Antibody Fv against a DNA methylase from Nitrospirota bacterium

Target, possibly a single domain of the methylase: MTDAERLLWLKICRKQLKGYQFYRQKIIGNYIADFYCPKAKLIIELDGGQHYSGERKWKDRVRDEYMRSMGIKVLRFSDKEIFRNLRGIIEEIWSYLYL

Starting Fv, numbered sequentially along each chain: VH: EVKLHQSGAELVNPGASVKISCKAPGYTFTKFNMEWVKQRPGHGLEWIGEIFPGKGTTNYNEKFKDKATFTADTSSNTAYMQLSSLTSDDSAVYYCAKFSDDYWGQGTTVTVSS VL: DIELTQSPSSMYASLGERVTITCKASQDIILSLNWFQQKPGKSPKTLIYHASKLEDGVPSRFSGSGSGQDYSLIISSLEFEDMGIYYCLQDDDTPLTFGGGTKLELK

All structures and binding effects here are computed predictions, not measurements.

The first mutant is VH F32→L + VL Y49→L. In the template, VH F32 rests on target N85, and VL Y49 lies against target R84 and hydrogen-bonds to it. Swap in both leucines and predicted binding stays about the same, so the template is kept. Neither leucine holds a steady contact, but the pose shifts. New hydrogen bonds from VL S32 to target K11 and from VL H50 to the target F83 backbone may offset the losses.

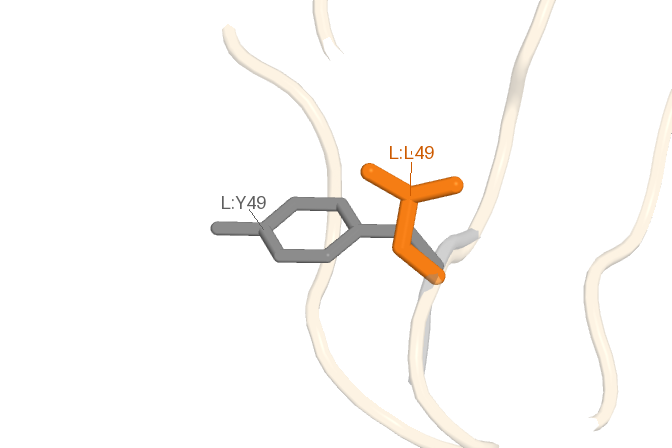
VL Y49→L, with the old binder laid onto the new pose, in the close-up colours of gray for the old side chain, orange for the new and blue for target residues (none near enough to draw here). In every panel, a dashed line is a polar contact in that particular model; the text counts only contacts that most of the models share.

VL Y49→D replaces the same tyrosine beside target R84. Under this mutation, predicted binding is worse, and the template stays. No reliable pose emerges. Since leucine is tolerated in the paired mutant, the site may dislike a short, charged side chain, even next to an arginine.

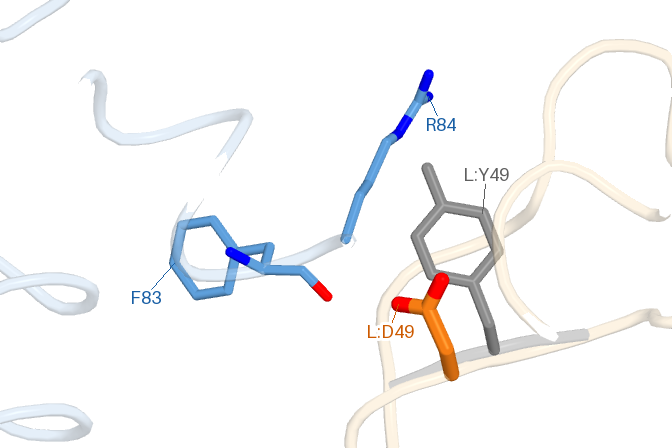
VL Y49→D with target F83 and R84.

VH E50→W + VH D101→H changes the salt-bridge partners of target R87 and R84, respectively. When the pair is introduced, the modelled complex is weaker, and both mutations are dropped. The Fv cannot be placed with confidence. Removing acids that face arginines is a plausible cause, though the two effects cannot be separated.

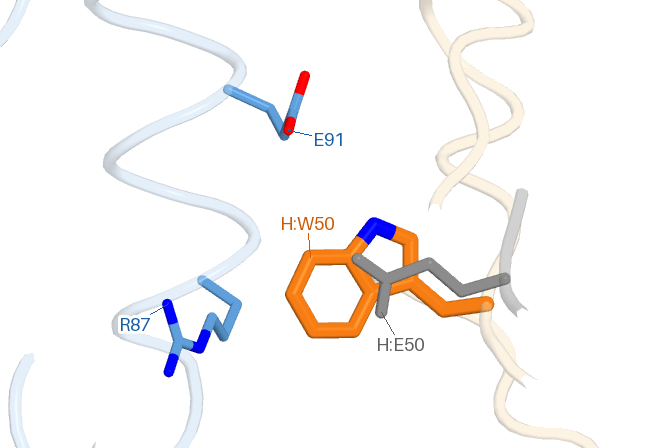
VH E50→W with target R87 and E91.

In VH G54→K + VL D91→N, the glycine has no steady contact and the aspartate only grazes target R87. This variant is predicted to bind more strongly, and it becomes the template. VH K54 forms a salt bridge with target E92, while VL N91 hydrogen-bonds to the target F83 backbone, something an amide can do as a donor and a carboxylate cannot. Either could explain the gain. Nearby, VH N33 gains a hydrogen bond to target N85, and VL T46 one to target R84.

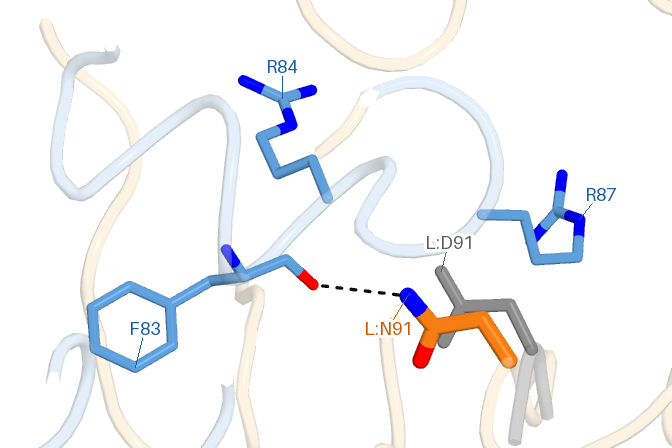
VL D91→N with target F83, R84 and R87, the old binder laid onto the new pose.

VH D102→E + VL L96→F alters an aspartate that now pairs with target R84 and a leucine that leans on target R87. The predicted binding outlook is likely negative, so neither is kept. VL F96 still meets target R87, but VH E102 hardly reaches target R84, and the bridge from VH E35 to target R87 disappears. The larger side chains may disturb the fit around both arginines.

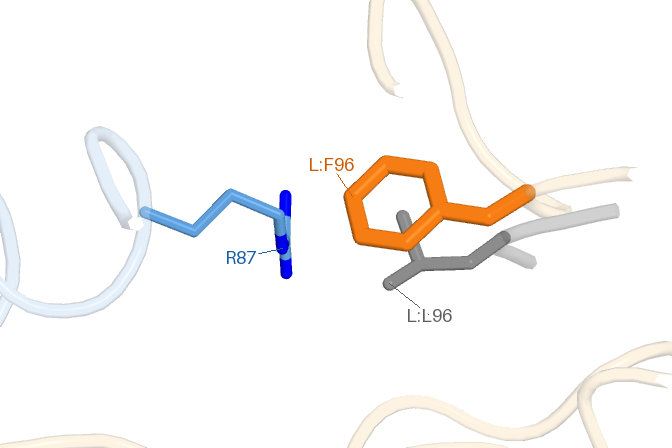
VL L96→F with target R87.

VH E50→R reverses the charge of a salt-bridge partner of target R87. Predicted affinity after this mutation stands below that of the template, which is retained. VH R50 pairs with target E91 instead, the pose shifts, and VH E35 also lets go of target R87. Together with the tryptophan mutant, this suggests that VH position 50 is best left acidic.

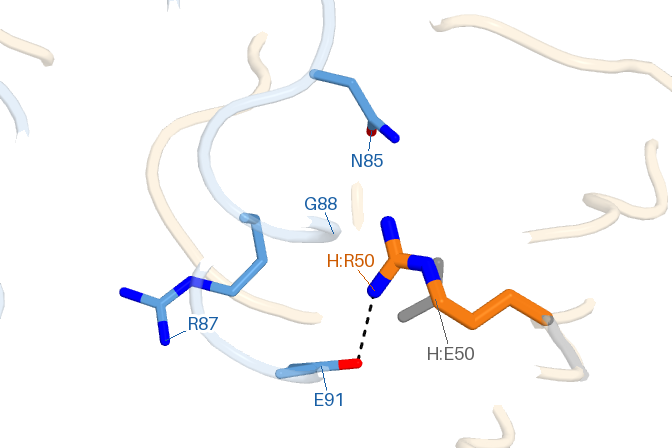
VH E50→R with target N85, R87, G88 and E91, the old binder laid onto the new pose.

VL E55→D shortens an acid that bridges to target K80 and R84. Swap it in and the Fv is expected to bind much like the template, which remains in place. The aspartate keeps both bridges, so charge seems to matter more than length here.

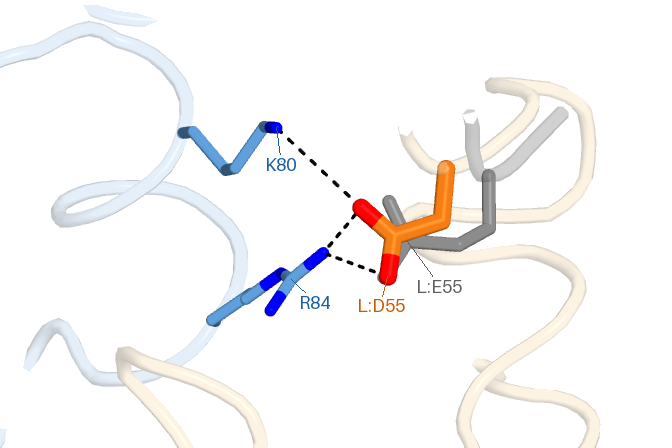
VL E55→D with target K80 and R84.

VH D102→Y puts a ring in place of the aspartate paired with target R84. Under this mutation, modelled binding is worse, and it is set aside. The tyrosine lies against target R84 without a salt bridge, and VL T46 loses that arginine. Glutamate at this position also gives up the bridge, so both the charge and the short reach of aspartate appear useful.

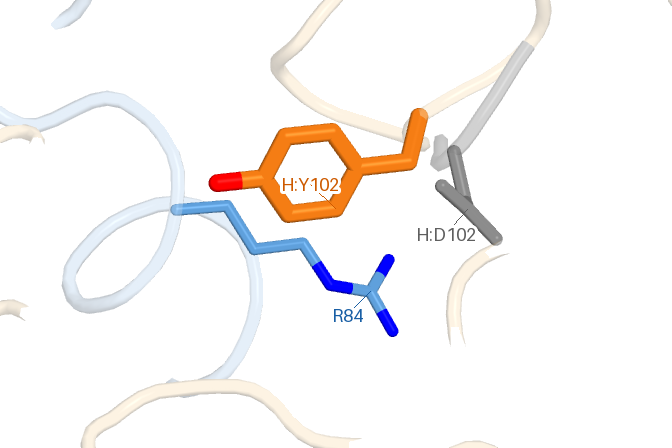
VH D102→Y with target R84.

VH K31→R + VL Y49→R changes a lysine that brushes target R76 and E92 and a tyrosine that covers target K80, F83 and R84. When both arginines are introduced, the predicted complex is far weaker, and the template is unchanged. There is no dependable pose. VL R49 would bring positive charge to a basic patch, a likely problem, although the VH mutation may contribute.

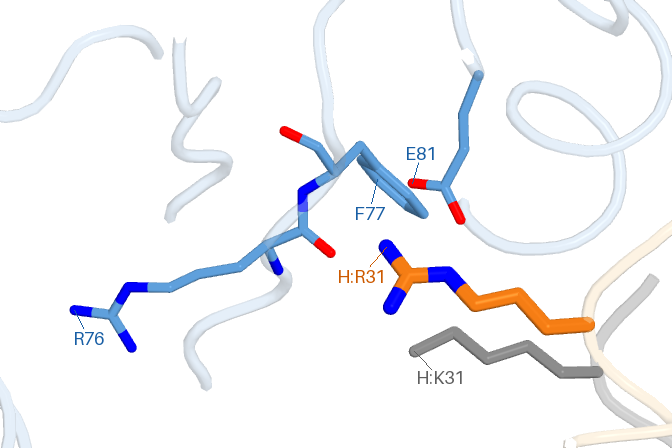
VH K31→R with target R76, F77 and E81, the mutant laid onto the earlier design's pose.

In VH S100→R + VL L96→Y, the serine sits against target E81 and the leucine against target R87. This variant is expected to bind much less strongly and is discarded. VH R100 makes salt bridges with target E81 and E92, but VL Y96 makes only glancing contact. VH N33 loses target N85, and VH E35 loses target R87. Added bulk in the middle of the interface may cost more than the new bridges return.

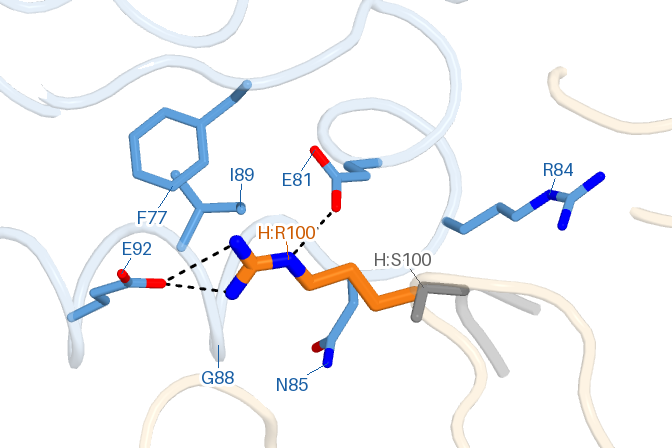
VH S100→R with target F77, E81, R84, N85, G88, I89 and E92.

VH F32→Y adds a hydroxyl to a ring that now rests on target F77 and E81. The predicted binding outlook is likely neutral, and the template keeps its phenylalanine. The tyrosine hydrogen-bonds to target E81 but no longer lies against target F77, perhaps an even trade.

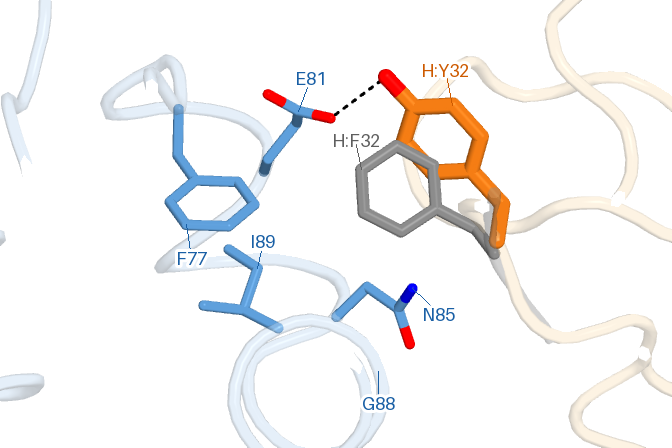
VH F32→Y with target F77, E81, N85, G88 and I89.

VH N33→Y + VL D92→F replaces an asparagine hydrogen-bonded to target N85 and an aspartate that by now has no steady contact. Predicted affinity after these mutations stands above that of the template, and both are carried forward. VH Y33 spreads over target R87, G88 and E91 and hydrogen-bonds to the glutamate, while VL F92 settles on target L7 and L10. Both rings plausibly help by covering helix surface, though neither is tested alone. VH K54 loses its bridge to target E92, and VH K55 gains one to target E91.

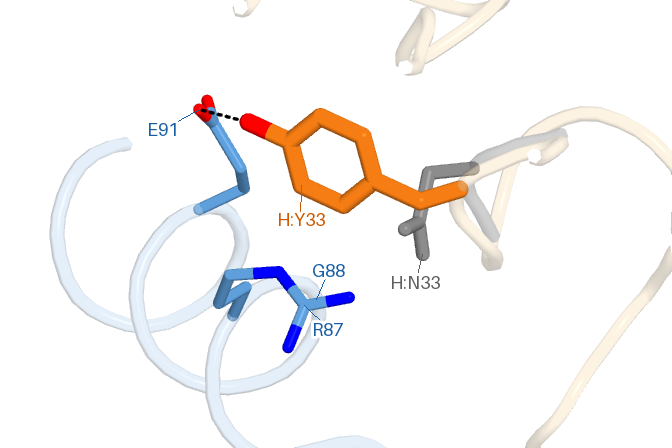
VH N33→Y with target R87, G88 and E91, the old binder laid onto the new pose.

VH F32→I + VH F52→A removes rings that sit on target N85 and E91, respectively. Swap in this pair and the Fv ends up a far weaker binder in the prediction, so the template stands. No convincing pose is found. An earlier mutant tolerates leucine at VH position 32, which hints that the alanine is the costlier change, but the templates differ.

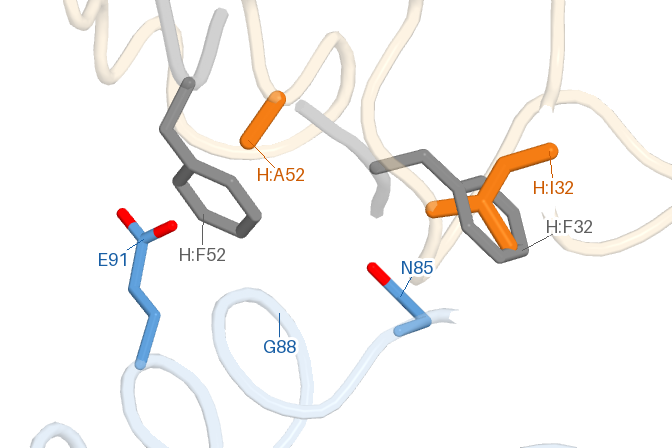
VH F32→I + VH F52→A with target N85, G88 and E91.

In VH S100→F + VL N91→Y, the serine touches target R84 and hydrogen-bonds to it through the backbone, and the asparagine bonds to the target F83 backbone. Under these mutations, predicted binding is far worse, and neither is adopted. VH F100 still touches target R84 and VL Y91 skims target F83 and R87, but both hydrogen bonds are gone. Large rings probably crowd this close approach to the target backbone.

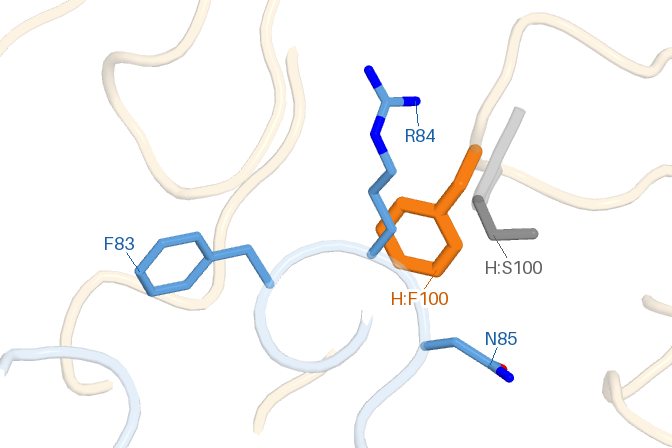
VH S100→F with target F83, R84 and N85.

VL L31→G removes a side chain that only grazes target D3. When it is introduced, the modelled complex is tighter, and this mutant becomes the template. The glycine makes no steady contact, so contacts do not explain the gain.

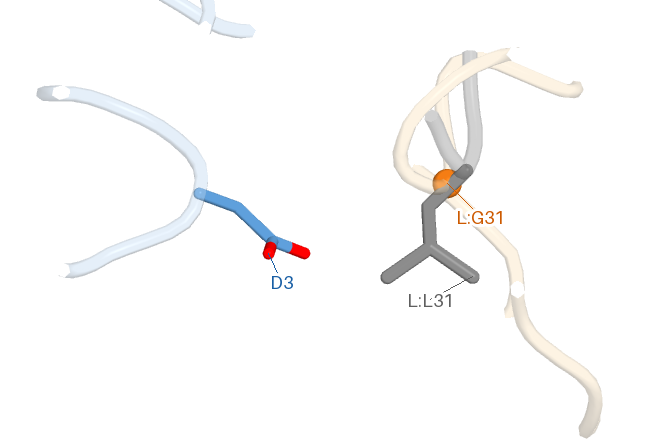
VL L31→G with target D3.

The best design carries VH N33→Y + VH G54→K + VL L31→G + VL D91→N + VL D92→F. It is predicted to bind far better than the starting Fv, with a confidently modelled interface.

Final Fv: VH: EVKLHQSGAELVNPGASVKISCKAPGYTFTKFYMEWVKQRPGHGLEWIGEIFPKKGTTNYNEKFKDKATFTADTSSNTAYMQLSSLTSDDSAVYYCAKFSDDYWGQGTTVTVSS VL: DIELTQSPSSMYASLGERVTITCKASQDIIGSLNWFQQKPGKSPKTLIYHASKLEDGVPSRFSGSGSGQDYSLIISSLEFEDMGIYYCLQNFDTPLTFGGGTKLELK

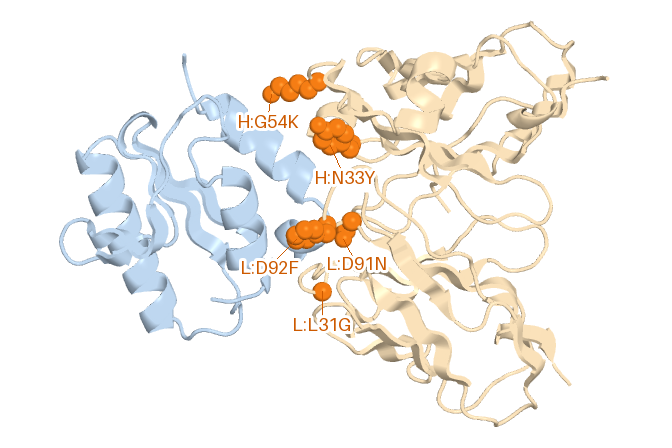
The whole final complex, with the target pale blue, the binder pale orange and side chains that differ from the start as orange spheres.

The predictions favor acids facing the target's basic residues: VH E35 and E50 at target R87, VL E55 at target R84, and VL D28 and D93 at target R6 and K11. Aspartate also serves at VL position 55 and is the preferred residue of those tried at VH position 102. They favor rings on the helix surfaces, with VH Y33 and F52 around target E91, VL Y49 over target K80, F83 and R84, and VL F92 on target L7 and L10. Compact polar residues suit the centre, namely VH S100 at target R84 and VL N91 at the target F83 backbone, and glycine is preferred to leucine at VL position 31.

The predictions argue against arginine at VH position 50 and charge at VL position 49. On the evidence of paired mutations only, they also disfavor extra bulk at VH S100, VL N91 and VL L96, and trimming VH F52 to alanine.